Engineer: The target is a HAD superfamily hydrolase of the TIGR01549 family, from Oceanotoga, possibly just one domain of it.

Target sequence: MYIFLDYDGTLTKTEENQYTMYFFKKFFEYHNIDFNKNIKLMLHTLEYVIKNDDITISNYDKYLNKLGEDSDKSREYWEEQFNIYYNEGYDEIKTIINPNEELIELLKKNKNNKLIFASNPLIPEICVHKRINFINMKKEDYIYISTMENSTSTKPNPHYFKNILRVLNAQADECVMIGDSDNDRACTKVGIDFIHVDETEKWKELLKDN

Our starting design is a 63-residue minibinder: MDRYDLQEILISAAFDLVDEGVVDEDVEFYIGLSQLLKDFKESDDPEKFVEESLEKFRKLRNQ

This is the structural model for those sequences.
């Protein structure tokens, strides 16, 4: 069985807004960039990417192109600032990560299922690999990892789920998603069963067999 | 004023409390900010929500 896994609020008890606010606060601090003057730009650009249905452009390019268009700095400026922080400062993000230990331990013990990292693909690959390490997992534990670079849509767009099924040559009835939001529940629109992370009895039953 | 402008006002005001030393920038601050943004998103009257939130922040400055 294929298991799609959300990260924020699912593999971690840390909520998405906790992460997003902490990330941008620390990113701006690292570069001595004024938070209040730039936070609106960053959040508006995330929303633009989420709502941008153009499947021919990566979410990575959508985000950086929009930043260059909407600011007095180029795409290349922002890309450099982000890459510096990803490589040099991102490890401090671990301090706010609260792993969902019981779920993670069951996923590690269950060798018969194929894990898909299905966090909304607004985070570049280098950071996604670090986020996986923050919860004591490895990128090799996942047969597919959604990243900003390899995705051209986001949840709840059905294309996001359909594209992963196509890449894996998987049937929707072979899949289940564990998540915490309506964006995750959108998997049911393409025939993937959904288990909410609060339904602990359901995912314990799913994962009890080795 | 649209929801994005109002959201930015809330976020900036919360971090101003941190920068002014009124509250500590710790895990509890980020949990509280996360909850504030969820409540804002579900608000029927976003402008009133922001006004009431800013009044609460002013009261924190006076403690």
């Amino acid at each position: 069985m294929y298991i799609f896994l959300d990260y924020d609020g699912t593999l971690t008890k840390t909520e998405e807004n906790q992460y997003t606010m902490y990330f941008f606060k620390k990113f701006f601090e690292y570069h001595n960039i004024d938070f209040n003057k730039n936070i609106k730009l960053m959040l508006h650009t995330l929303e633009y990417v989420i709502k941008n249905d153009d499947i021919t452009i990566s979410n990575y390019d959508k985000y950086l192109n929009k930043l260059g268009e909407d600011s007095d700095k180029s795409r290349e400026y922002w890309e450099e600032q982000f890459n510096i922080y990803y490589n040099e400062g991102y490890d401090e993000i671990k301090t706010i990560i609260n792993p969902n230990e019981e779920l993670i331990e069951l996923l590690k013990k269950n060798k018969n299922n194929k894990l898909i990292f299905a966090s909304n693909p607004l985070i570049p690959e280098i950071c996604v690999h670090k986020r996986i390490n923050f919860i004591n997992m490895k990128k090799e534990d996942y047969i597919y990892i959604s990243t900003m670079e390899n995705s051209t849509s986001t949840k709840p767009n059905p294309h996001y789920f359909k594209n992963i099924l196509r890449v894996l040559n998987a049937q929707a009835d072979e899949c289940v998603m564990i998540g915490d939001s309506d964006n995750d529940r959108a998997c049911t629109k393409v025939g993937i069963d959904f288990i909410h992370v609060d339904e602990t009895e359901k995912w314990k039953e799913l994962l009890k067999d080795n | 004023m649209d929801r994005y402008d109002l959201q930015e006002i809330l976020i900036s005001a919360a971090f101003d409390l941190v920068d002014e030393g009124v509250v500590d920038e710790d895990v509890e601050f980020y949990i509280g900010l996360s909850q504030l943004l969820k409540d804002f998103k579900e608000s029927d009257d976003p402008e009133k929500f922001v006004e009431e939130s800013l009044e609460k922040f002013r009261k924190l400055r006076n403690q």

Where does it sit?

Analyst: On a mostly helical patch, where the target's M21, Y22, F35 and L43 offer nonpolar surface among charged residues such as E15, K25, K40 and E47. The binder faces it with its first two helices. All structures and binding effects here are computed from modelled interfaces, not measured.

Engineer: What does the mutation I11F do in the binder's first helix?

Analyst: It badly underperforms the starting design, our reference, in silico. Isoleucine rests against the target's M21 and F35, whereas phenylalanine yields no reliable placement of the binder. The rigid ring is probably too bulky here.

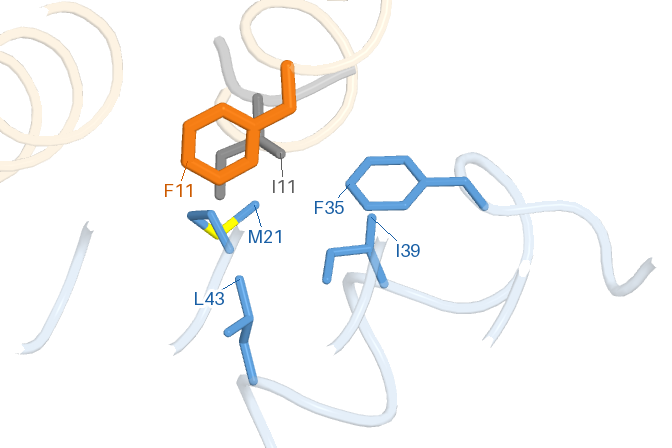
I11F near the target's M21, F35, I39 and L43, with the old side chain gray, the new one orange and target residues blue. These views use one predicted model apiece and draw its polar contacts as dashes; some don't hold up in repeat predictions, and the text doesn't count them.

Engineer: What about F15G with Y30H, one in each helix?

Analyst: Predicted binding is far weaker. The binder's F15 covers the target's M21, K25 and F35, and its Y30 meets M21 and Y22. With both replaced, the model finds no convincing arrangement. Lost nonpolar surface is a likely cause, though the mutations share the blame in unknown proportions.

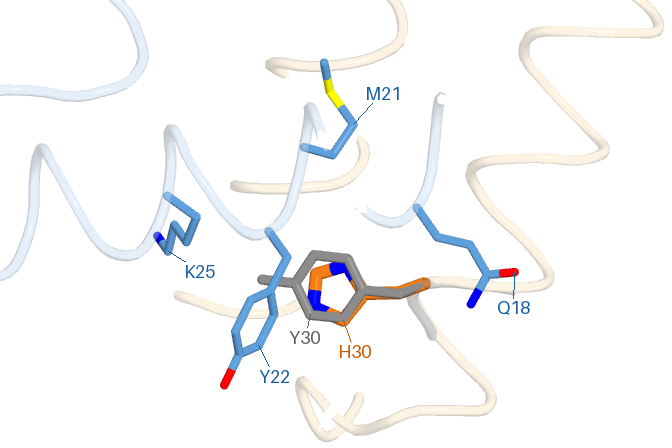
Y30H, overlaid on the earlier pose, near the target's Q18, M21, Y22 and K25.

Engineer: And F15A alone?

Analyst: That also underperforms heavily in silico, with no dependable docking. Alanine suits a helix, so the loss probably comes from removing the ring that spans the target's M21, K25 and F35.

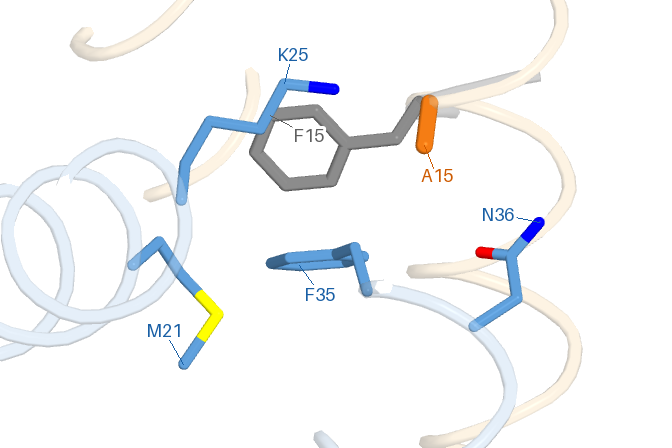
F15A near the target's M21, K25, F35 and N36.

Engineer: How does E25Y fare, in the loop between those helices?

Analyst: It is predicted to bind much more weakly. The binder's glutamate forms a salt bridge with the target's K26 but also lies near the like-charged E29. Tyrosine removes both attraction and repulsion, and its placement is too uncertain to show what matters.

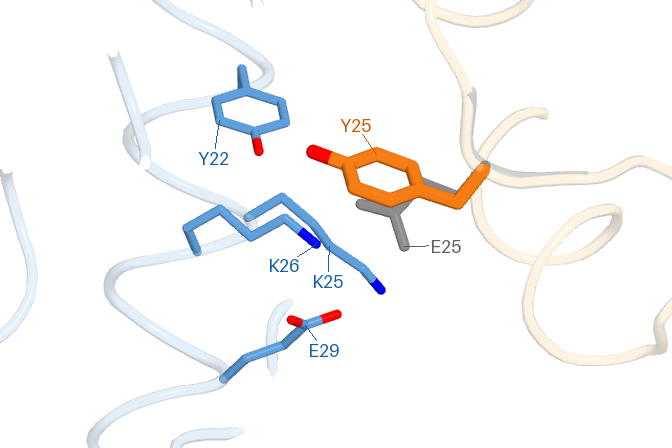
E25Y, overlaid on the earlier pose, near the target's Y22, K25, K26 and E29.

Engineer: What happens with Q7M, in the first helix?

Analyst: It outperforms the reference in silico and replaces it. Both side chains only graze the target's L43, but methionine is plausibly a better neighbor for leucine than a polar amide is. The binder's Y4 also gains contact with L43, while its D19 loses a salt bridge to the target's K25.

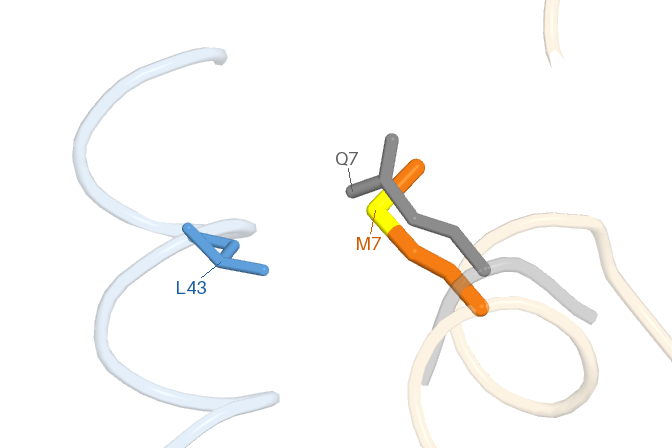
Q7M beside the target's L43.

Engineer: And S34G, in the second helix?

Analyst: This design is predicted to bind more tightly and becomes the reference, keeping Q7M. Serine presses against the target's N17 and Q18, while glycine just skims them and E15. The binder's K41 gains a hydrogen bond to N17, and its S12 loses one to N36. Removing the side chain may let the helix settle more comfortably.

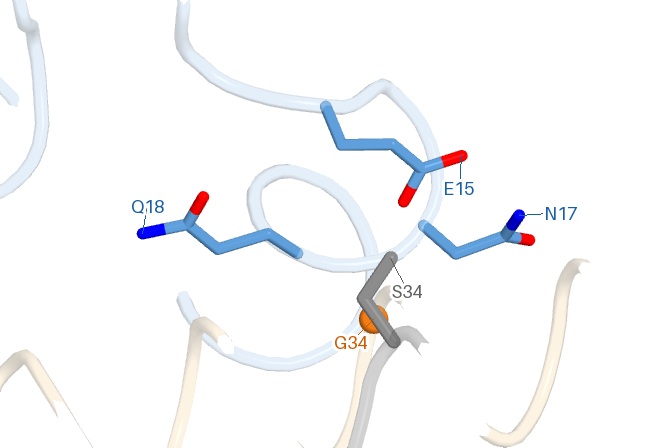
S34G near the target's E15, N17 and Q18.

Engineer: What about P46K, in the third helix?

Analyst: It underperforms by a wide margin in silico. Neither residue keeps contact with the target. Elsewhere, the binder's Y4 loses the target's L43 and its L37 loses N17, while other contacts form. Proline may help set the fold, but the contacts don't explain so large a drop.

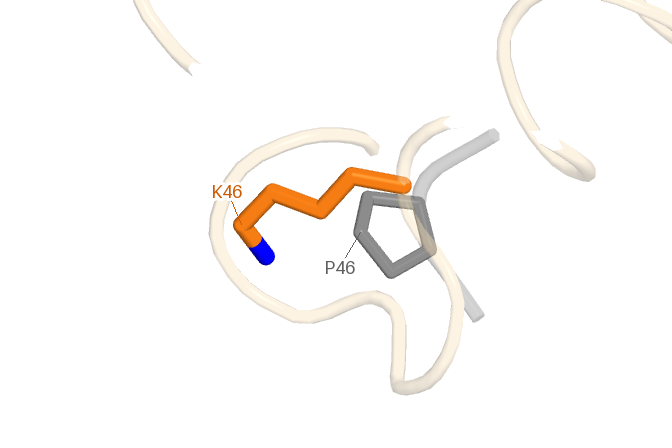
P46K, with no target residue close enough to be drawn.

Engineer: How does I31M do, in the second helix?

Analyst: Predicted binding weakens. Isoleucine only brushes the target's Q18, whereas methionine lies against Q18, Y22 and I96 and adds a backbone hydrogen bond to Q18. Yet the binder's I11 trades the target's M21 and F35 for I39. The longer side chain may gain its contacts by displacing the binder from more valuable ones.

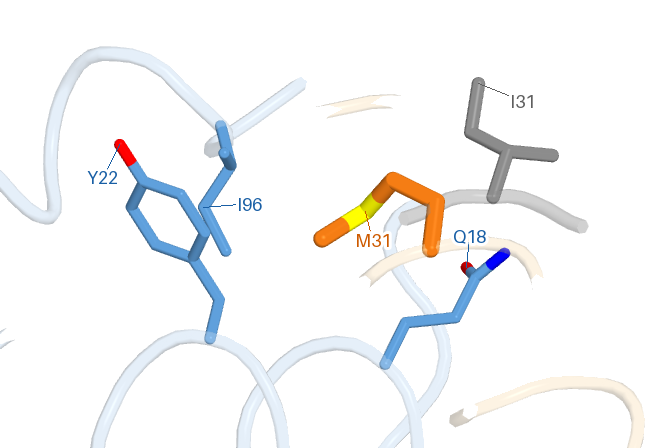
I31M near the target's Q18, Y22 and I96.

Engineer: What comes of E25D with Y30M?

Analyst: The pair is predicted to bind far more weakly. Aspartate gains a salt bridge to the target's K25 but remains near E29. Methionine keeps tyrosine's contacts with the target's M21 and Y22 and adds K25. These contacts don't account for the loss, and neither mutation can be singled out.

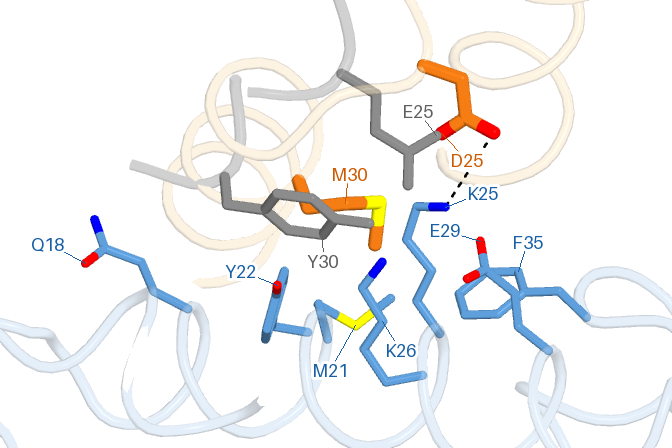
Y30M and E25D near the target's M21, Y22, K25, K26 and E29.

Engineer: Back at position 7, what does M7F do?

Analyst: In silico, it underperforms sharply. In the current reference, methionine nestles against the target's L43, while phenylalanine makes only glancing contact with L43 and N17. The binder's Y4 also loses the target's K40. Considering glutamine too, this spot seems to want a side chain that is both nonpolar and flexible.

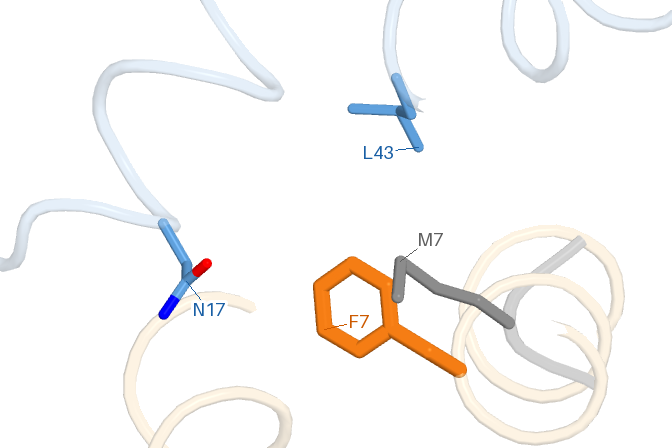
M7F near the target's N17 and L43.

Engineer: And E8Q next door?

Analyst: Predicted binding is essentially unchanged, so the reference stays. Both residues lean on the target's K40, and glutamine adds a hydrogen bond to the backbone of N36. The negative charge appears dispensable, or the new bond offsets its loss.

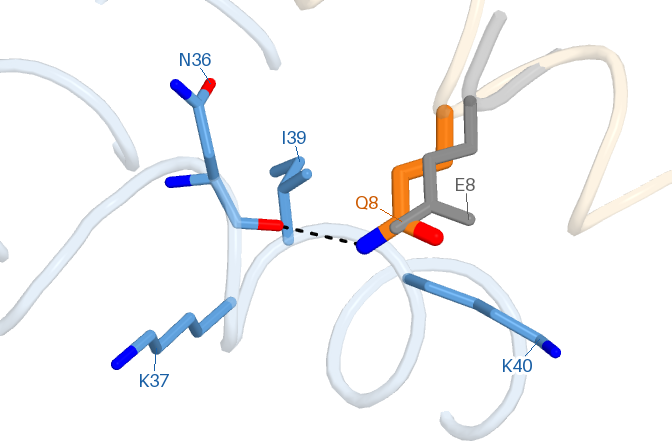
E8Q near the target's N36, K37, I39 and K40.

Engineer: What about G34P?

Analyst: It falls far below the reference in silico. Glycine sits lightly by the target's E15, N17 and Q18, but with proline the complex has no trustworthy geometry. Proline adds bulk and lacks the backbone hydrogen a helix needs, and either could matter.

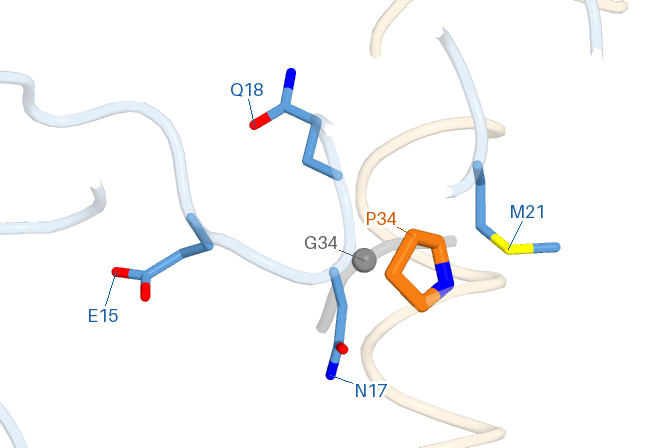
G34P near the target's E15, N17, Q18 and M21.

Engineer: How does V27F fare, early in the second helix?

Analyst: Much weaker binding is predicted. Valine lightly meets the target's Q18 and T95, while phenylalanine reaches I96 instead. The ring may fit poorly at this edge, although the contacts leave the size of the loss unexplained.

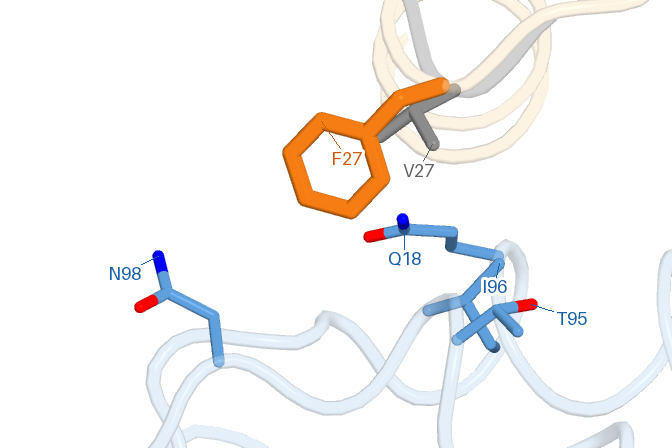
V27F near the target's Q18, T95, I96 and N98.

Engineer: And Y30W together with G34T?

Analyst: That design underperforms severely in silico. Tyrosine lies against the target's M21 and Y22, with glycine a turn away near N17 and Q18. Enlarging both leaves the binder without a credible position. Crowding is plausible, from either mutation or both.

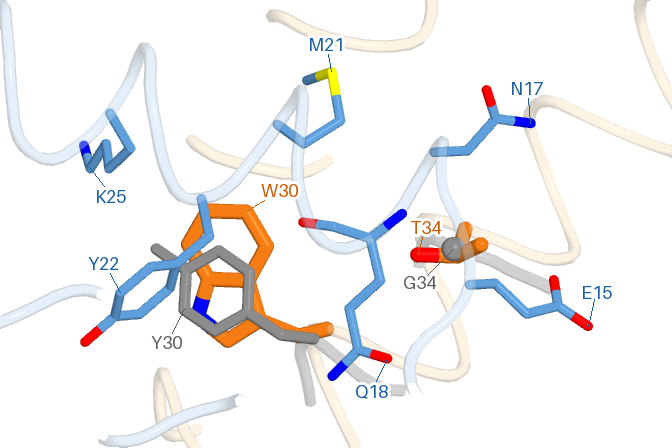
Y30W and G34T near the target's N17, Q18, M21 and Y22.

Engineer: What about Y4I with S12L, in the first helix?

Analyst: Together they are predicted to bind more tightly, making this the new reference. Tyrosine touches the target's K40, L43, H44 and E47 and hydrogen bonds to E47. Isoleucine keeps only the packing with L43 and E47. Leucine settles against the target's N36, where serine no longer has a lasting contact. Better nonpolar fit may outweigh the lost bond, but the credit belongs to the pair.

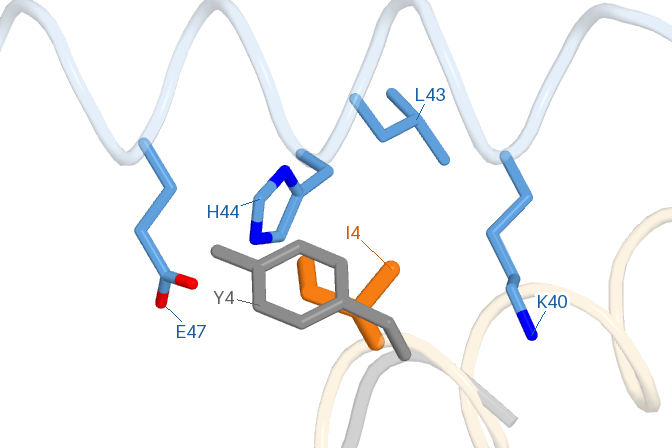
Y4I near the target's K40, L43, H44 and E47.

Engineer: What happens with I4A and I11L?

Analyst: They underperform greatly in silico. Alanine gives up the target's L43 and E47 and scarcely reaches K40. Leucine keeps the target's M21 but loses F35, and the binder's Y30 comes away from M21. Thinner hydrophobic packing probably explains it, though the two effects can't be separated.

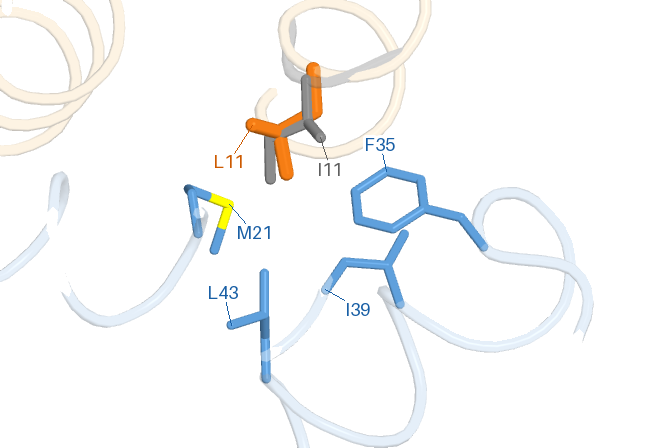
I11L near the target's M21, F35, I39 and L43.

Engineer: And I31A?

Analyst: It roughly matches the reference in silico and isn't carried forward. Alanine, like isoleucine, just grazes the target's Q18. This position seems to tolerate trimming better than lengthening to methionine.

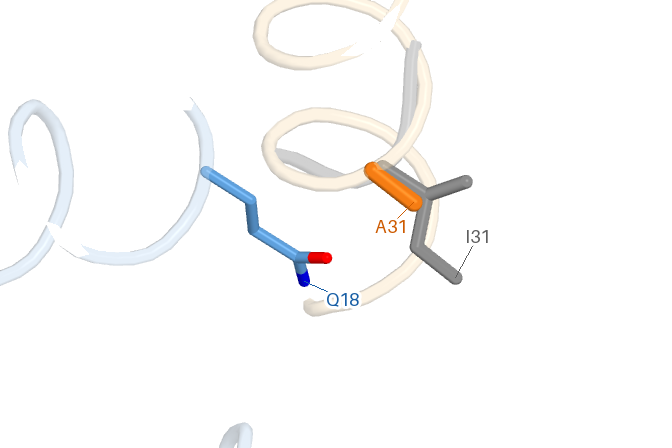
I31A beside the target's Q18.

Engineer: Which design comes out best overall?

Analyst: The one carrying Y4I, Q7M, S12L and S34G, which is predicted to bind far more tightly than the start, with a confidently modelled interface.

Its sequence is: MDRIDLMEILILAAFDLVDEGVVDEDVEFYIGLGQLLKDFKESDDPEKFVEESLEKFRKLRNQ

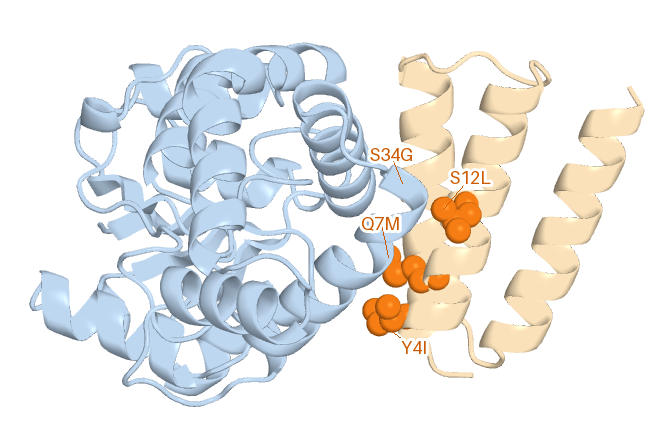
The final complex, with the target pale blue, the binder pale orange and side chains that differ from the start as orange spheres.

Engineer: So what does this target want from a binder?

Analyst: The predictions favor a well-fitted hydrophobic face around the target's M21 and F35, supplied by the binder's I11, F15, Y30, L33 and L37. Isoleucine at 11 and the ring at 15 look worth keeping. So does tyrosine at 30, though it is only ever changed alongside another residue.

Along the first helix, they favor aliphatic side chains: I4 and a flexible M7 against the target's L43, and L12 against its N36. Position 34 does best as glycine. At the rim, the binder's D5 forms a salt bridge with the target's K40 and its K41 hydrogen bonds to N17, while position 8 accepts glutamate or glutamine.

They disfavor phenylalanine at binder positions 7, 11 and 27, tyrosine at 25, methionine at 31, proline at 34 and lysine in place of P46. An added contact is a poor guide by itself, and seems a bad trade when it disturbs the packing around the target's M21 and F35.